# Fitting a minibinder to the loops of a Streptomyces Immunity 21 family protein

The surface this binder covers is mostly loops: a run of glycines with exposed backbone, flanked by acidic side chains and a patch of tryptophan and proline. It belongs to an Immunity 21 family protein from Streptomyces.

Target sequence: MARYADQGLVDWVESGGGPLVVVPAEALTRWEGADSEGPESDYDRACAVVGFTGLLAVGPSHALVLGDEPSSTVFLPEYGVFVRWLAAETEAELLGGVGAALEDAAWEEGQVWDVPGPVVLFDSAWPGSEVEPDNHARVDLAAGRYEVRAALVQPNSETAFQLVQLVPLVQFTQPLRSR

Starting minibinder, 69 residues: MKKYFFEFSKEGQEANKFYVKMYKIFKEAKKEGFSKEELEALLDIINKILKLKFGNVSFYYERLEKVVK

The predicted pose of the binder on its target:
């Protein structure tokens, strides 16, 4: 909170030209980025996602792809939301609009993401075993099921951003009756 | 108005792959004992190639420059 309001400083993760990805830390080393022994890399799979978001299998888990635009992205823990920069004069103008936007956003239909614990946001072309130095962010999520919902927001003619919010779902952390 | 010069395009996606490959090359050259001057010479060549293939893409140059340090 103080870093956003008083200092205007946040840890943005930037795209080098393709989508960003959010991979569970426990599956991180399974994300191979643009490296591939086969015909389609994990990066190729991420690039093929159409729309604001998509889920891709990575080992026993799923990665969340942040698609549509190669936008710099930050996670705001107080809202459980990724904010993706499309246009703004300043960071303060962009982030200052997020609270109000969350009340009125035109959310697209969401997807359900089973999150096993903390995740890492980074550029999908990089392997998870060696994420780009100084261009990634750890997000400490509780294990559970989340609705992933996205919206494009333009509060005025000079400010635009995407929101990708992780909304916890109730009663999904218990294993099905397999044990 | 936009912060970055790329939109999702084949060119942008390929530039990103090229950058990751070059980063790995610089890292390996550094491990093999290339001097700072040798790494700087390599960076100059890569920057010319980036400009020829993808236009003026200072984003990648600045990040590769950090590896040289």

The binder's N-terminal loop runs past target W85 and D68–P70. Its first helix crosses target G16, G17 and W126, while its third meets target E14, G16 and E132.

All structures and effects here come from computed predictions, not measurements. Each mutant is compared with the parent sequence, meaning the best design so far. Mutations always refer to the binder.

## The N-terminal loop and the target's glycines

Would K3R, F6I and F59Y strengthen the binder's grip?

Prediction: Yes, binding strengthens. Y59 keeps the packing against target E14 and G16, adds S15, and hydrogen-bonds to the G16 backbone, which has no side chain to shield it from the new hydroxyl. I6 trades packing on target G17 for a backbone hydrogen bond to E69, while R3 leaves target W85 and grazes L86. The credit cannot be divided, and all three mutations carry forward.

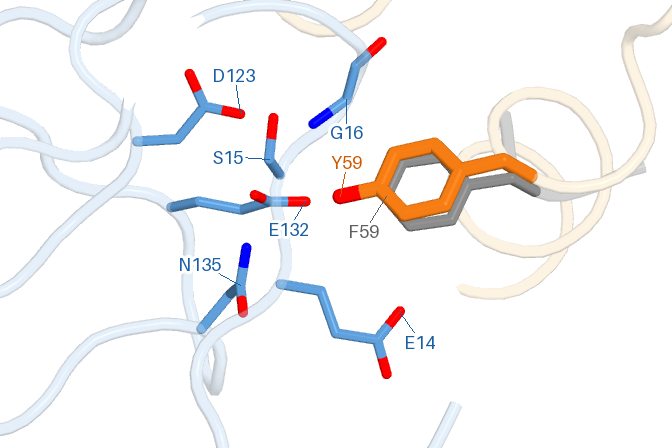
F59Y beside target E14, S15 and G16, with the old side chain gray, the new one orange and target residues blue. These views use one predicted model apiece and draw its polar contacts as dashes; the text goes by what most predictions agree on, which may be fewer bonds.

What follows for target engagement from K2Y, F5Y and Y59F?

Prediction: Probably weaker engagement. Y2 gains packing against target A87, and Y5 finds no lasting contact. F59 still lies against target E14–G16 but cannot form the hydrogen bond, which suggests that the hydroxyl matters. The parent sequence stays.

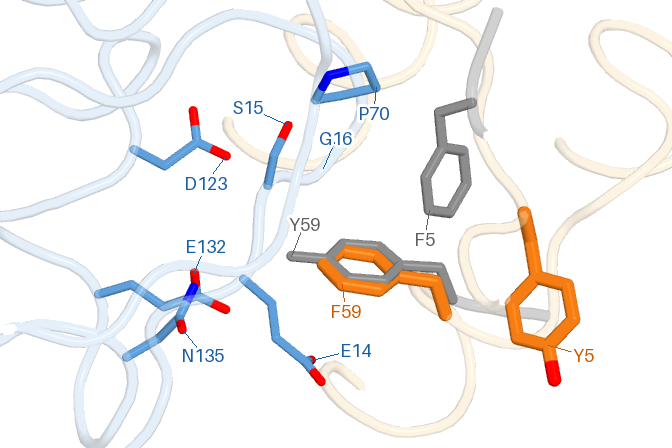
Y59F and F5Y, with target E14, S15, G16 and P70.

Where does the F8N, G12S and Q13R mutant stand against the parent sequence?

Prediction: Ahead. F8 lay across target G18, P19 and G67–P70. The smaller N8 sits against target D68 and E69, hydrogen-bonding to the D68 backbone and, through its own backbone, to E69. A small amide plausibly suits this polar loop. R13 keeps the contacts with target Y43 and C47 and adds G18, while S12 only brushes the glycines.

Elsewhere, binder N16 gains a hydrogen bond to the target G17 backbone, and binder R63 loses its salt bridge to target E14. All three mutations join the parent sequence.

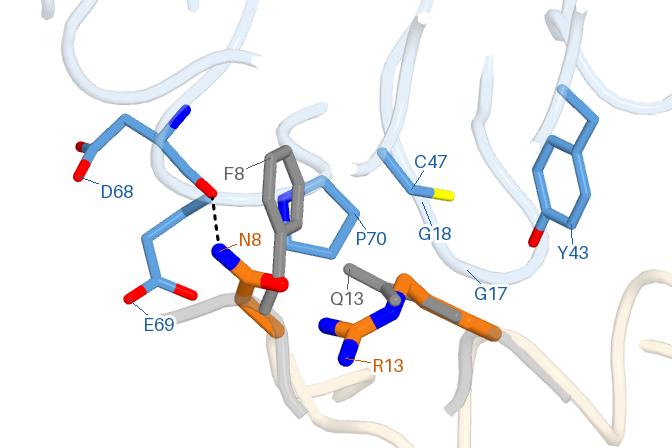
F8N and Q13R, with target G18, Y43, C47, D68 and E69.

What do E7W, N8Q and N16R do to the interaction?

Prediction: They loosen it greatly, and the binder has no reliable placement. In the parent sequence, N16 nestles against target G16 and G17 and hydrogen-bonds to G17 and D123. Arginine may be too long for that space, though lengthening N8 or enlarging the peripheral E7 could also contribute.

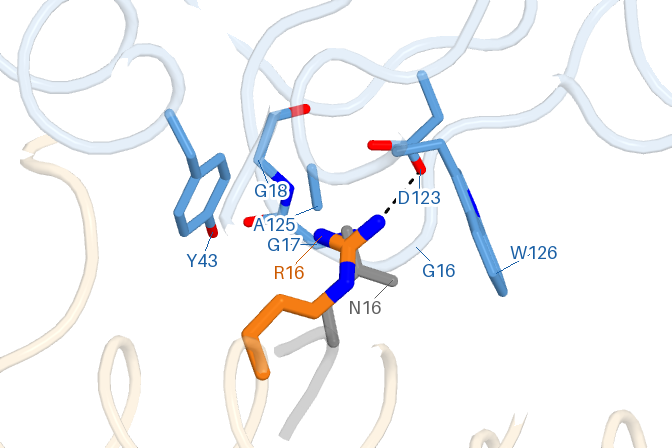
N16R, with target G16, G17, Y43 and D123.

Are I6T, Y59K and R63K an improvement?

Prediction: No, a regression, with a shifted pose. T6 only skims target G16 and P70, where I6 packed, and K59 gives up the tyrosine's packing and hydrogen bond. K63 preserves the salt bridge to target E132, so the other two mutations are likelier causes.

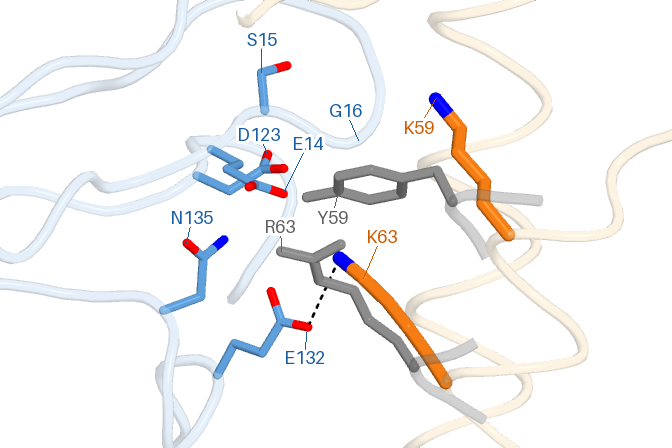
Y59K and R63K, with target E14, G16 and E132.

## The first helix and its neighbours

Would N8T, Y19H and V20M give a firmer grip?

Prediction: No, a much weaker one. T8 still bonds to the target D68 backbone but loses E69. H19 hardly reaches target W126 and E132, dropping the tyrosine's packing and its bond to E132. M20 spreads toward target A34, D35 and P127, and the binder shifts, so touching more residues need not mean a better fit.

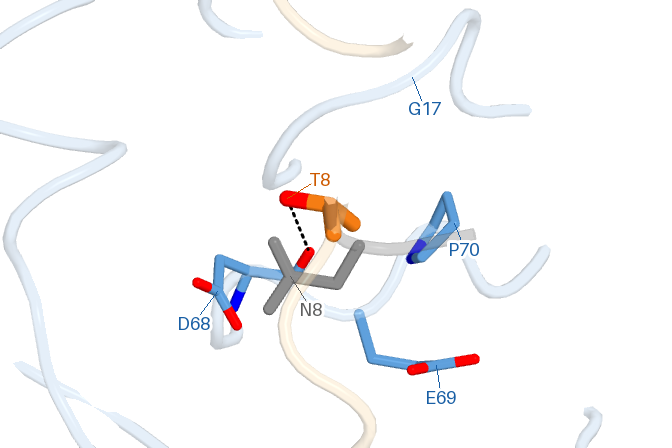
N8T, with target D68, E69 and P70.

How should R3E, N8L and R13L affect engagement?

Prediction: Probably far weaker engagement, with no convincing bound arrangement. Leucine cannot reproduce N8's side-chain hydrogen bonding at target D68. Removing the arginines that rested on target W85, G18 and C47 also makes the binder more negative, which may suit this acidic target poorly.

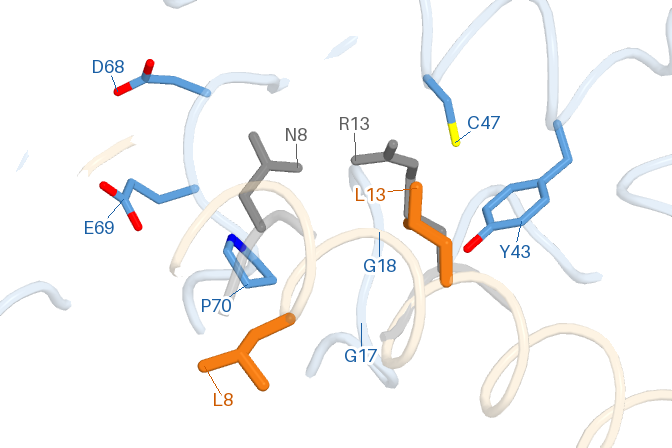
R13L and N8L, with target Y43, C47, D68 and E69.

Where do E7F, N16H and V20M leave the binder relative to the parent sequence?

Prediction: Far behind, and its position is uncertain. A histidine ring may not fit where N16 links target G17 and D123, and methionine is longer than the valine that rested on target A125 and W126. E7 had little contact to lose.

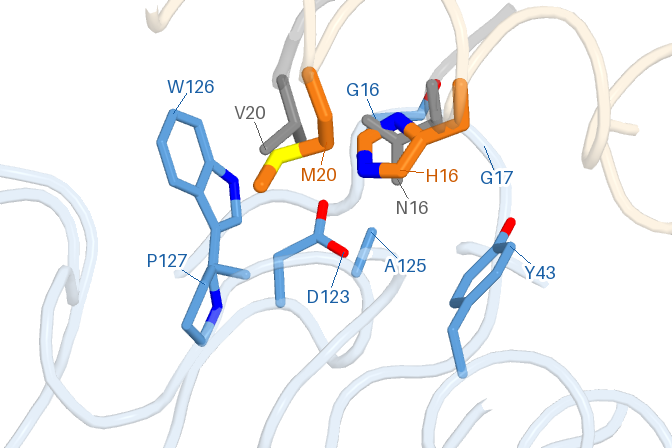
N16H and V20M, with target G17, D123, A125 and W126.

## Aromatic side chains on the helices

What happens to the interaction with Y23S, Y59L and Y60T?

Prediction: It loosens sharply. Y59 and Y60 each packed against target G16 and hydrogen-bonded to its backbone, but neither replacement holds a contact. S23 keeps target W126 and loses P133, while binder Y19 loses its W126 packing and its bond to target E132. The tyrosines seem to supply both reach and a broad packing face.

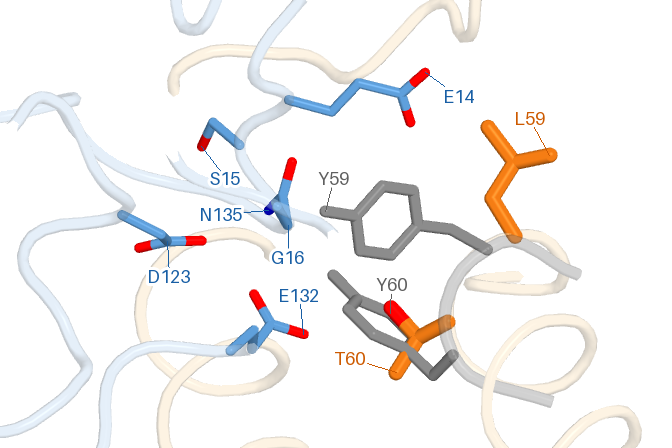
Y59L and Y60T, with target E14, S15 and G16.

Do E7Y, S12Y and V20L improve binding?

Prediction: No, a large regression. Both new tyrosines make only glancing contact, and L20 exchanges target A125 for P127 while keeping W126. Binder N8 and R13 lose packing on target E69 and G18, respectively. Extra bulk may disturb the fit, but these modest changes do not fully explain the drop.

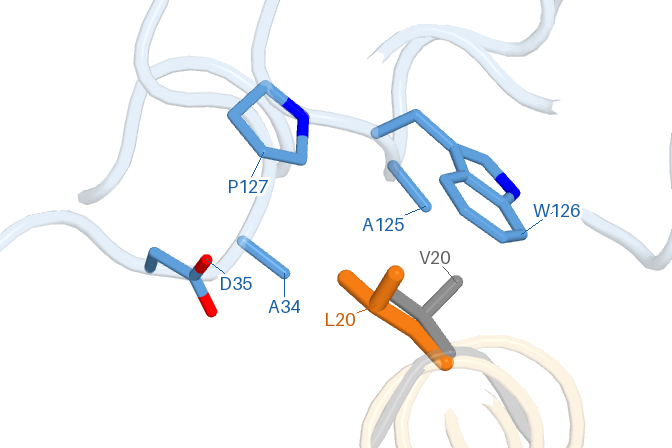
V20L, with target A125, W126 and P127.

## Around target D123 and E132

Would S12N, N16Q and R63L strengthen the hold on the target?

Prediction: No, they weaken it severely, leaving no dependable pose. Glutamine keeps N16's amide, but its extra carbon may misalign it with target G17 and D123. N12 adds bulk beside the target's glycines, and L63 cannot form a salt bridge with target E132.

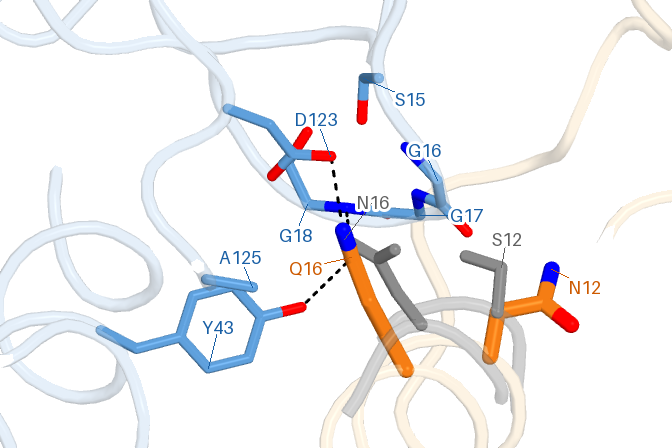
N16Q and S12N, with target G16, G17, G18 and D123.

What is the consequence of K2R, Y19E and V20A?

Prediction: Probably much weaker engagement. E19 loses the ring that packed on target W126 and the bond to target E132, whose negative charge may now repel it. A20 still meets target A125 and W126, and position 2 stays off the interface. New salt bridges from binder K17 and K27 to target D44 and E130 do not compensate.

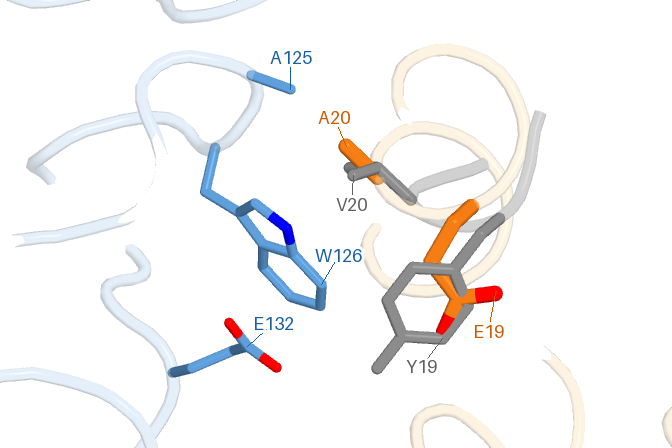
V20A and Y19E, with target A125, W126 and E132.

How does the R3L, S12A and N16R mutant compare with the parent sequence?

Prediction: Far behind, with no trustworthy complex to inspect. R3 had packed on target W85, while S12 made little contact. N16R again accompanies a large loss, suggesting that a positive charge near target D123 cannot replace asparagine's compact fit.

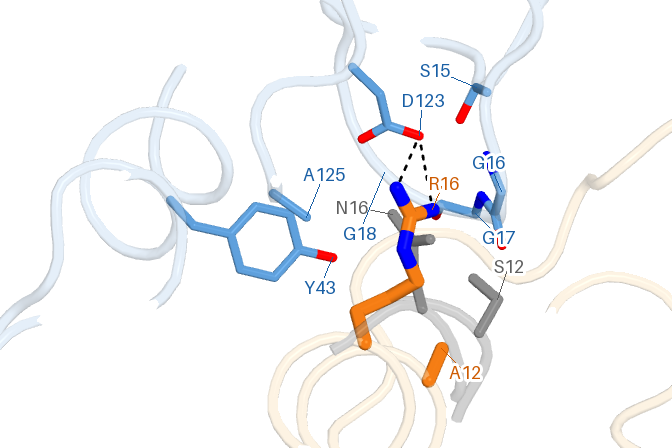
N16R and S12A, with target G16, G17 and D123.

What do R13S, N16D and Y60K do to binding?

Prediction: They loosen it drastically, and the pose is unresolved. Aspartate matches N16 in size, but its side chain cannot donate hydrogen bonds and may repel target D123. Replacing R13 at target C47 and Y60 at target G16 could add to the damage.

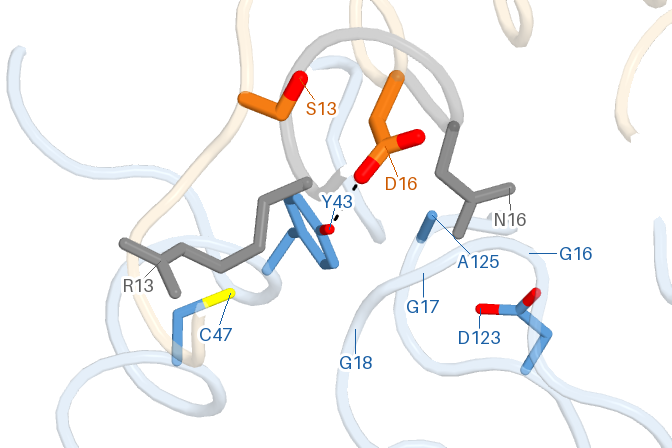
N16D and R13S, with target G17, Y43, C47 and D123.

Is the R3S, Y59L and R63Q mutant a better binder?

Prediction: No, a major regression, and the pose moves. S3 leaves target W85, L59 loses target E14–G16, and neutral Q63 only grazes target E132. Contacts near both ends of the binder chain disappear together, which may explain the shift.

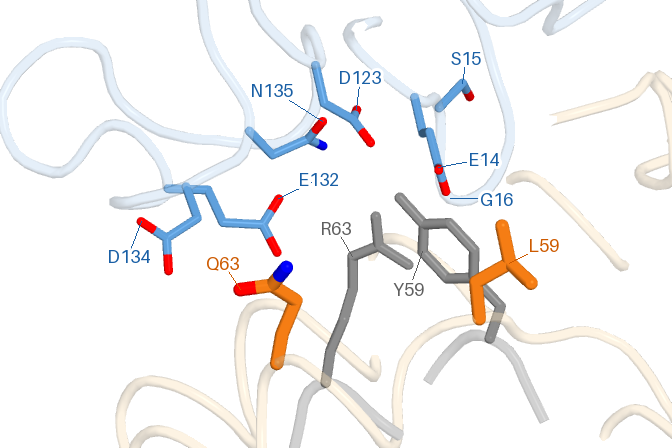
Y59L and R63Q, with target E14, G16 and E132.

## The centre and the outskirts of the interface

Would I6E, R13A and N16H tighten the grip?

Prediction: No, it weakens greatly, and no clear binding mode emerges. E6 puts a charge where isoleucine packed on target G16 and P70, A13 has little side chain to offer target G18 and C47, and H16 replaces the amide at target D123. Any of these could contribute.

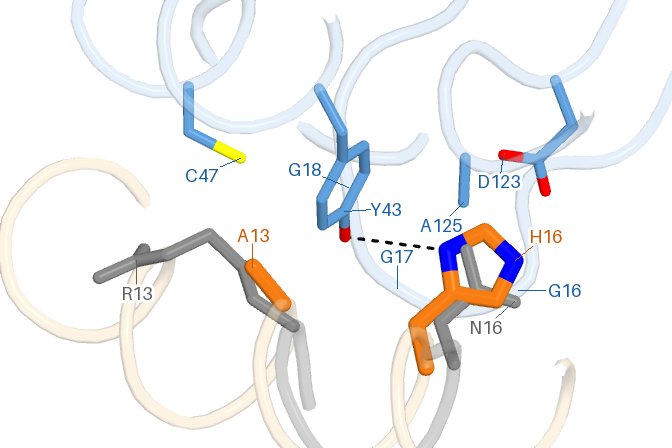
N16H and R13A, with target G17, G18, C47 and D123.

What should K10P, L42I and E65L mean for engagement?

Prediction: Probably no change. None of these positions, one in each helix, holds a contact with the target before or after mutation, which likely explains the tolerance. The parent sequence is retained.

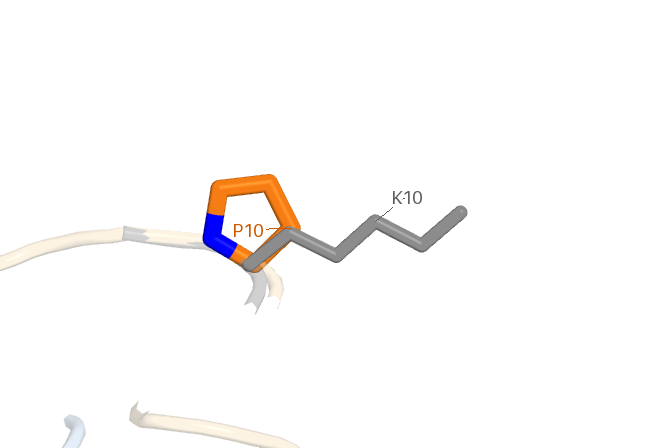
K10P, with no target residue close enough to be drawn.

Where does the I6V, N16G and Y19F mutant rank against the parent sequence?

Prediction: Far behind, in an altered pose. Binder G16 makes a backbone-to-backbone hydrogen bond with target G16, but the asparagine's bonds to target G17 and D123 are gone. F19 keeps target W126 yet lacks the hydroxyl for E132, and V6 only brushes target E69 and P70. Binder Y59 also loses target G16, so trimming side chains appears to unsettle their neighbours.

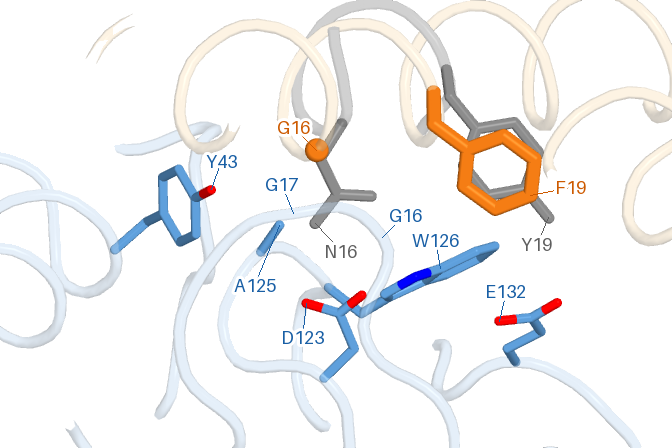
N16G and Y19F, with target G16, D123, W126 and E132.

## What this target wants from a binder

The best design, predicted to bind better than the start, carries K3R, F6I, F8N, G12S, Q13R and F59Y, and its interface is modelled with confidence.

Final sequence: MKRYFIENSKESREANKFYVKMYKIFKEAKKEGFSKEELEALLDIINKILKLKFGNVSYYYERLEKVVK

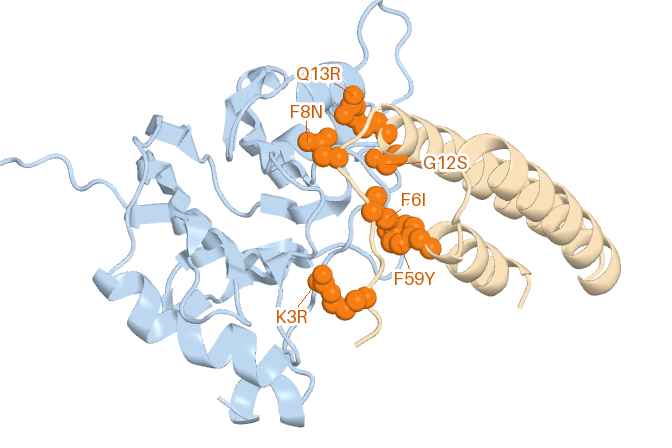
The final complex, with the target pale blue, the binder pale orange and side chains that differ from the start as orange spheres.

The predictions favor well-placed hydrogen-bond donors facing the target's exposed backbone. At the centre, binder N16 links target G17 and D123, and every mutant that replaces it fares far worse. Binder Y59 and Y60 reach target G16, while binder N8 fits target D68 and E69.

Around target W126, they favor tyrosines at binder positions 19 and 23 and a compact valine at 20. Target E132 pairs with the binder's Y19 hydroxyl and a positive side chain at 63, and target D35 with binder K24. Binder R3, I6 and R13 add packing.

Because the mutations come in groups, these individual preferences are inferences. Together, the predictions argue against resizing binder N16, stripping the contacting tyrosines of rings or hydroxyls, and bringing negative charge to this already acidic surface.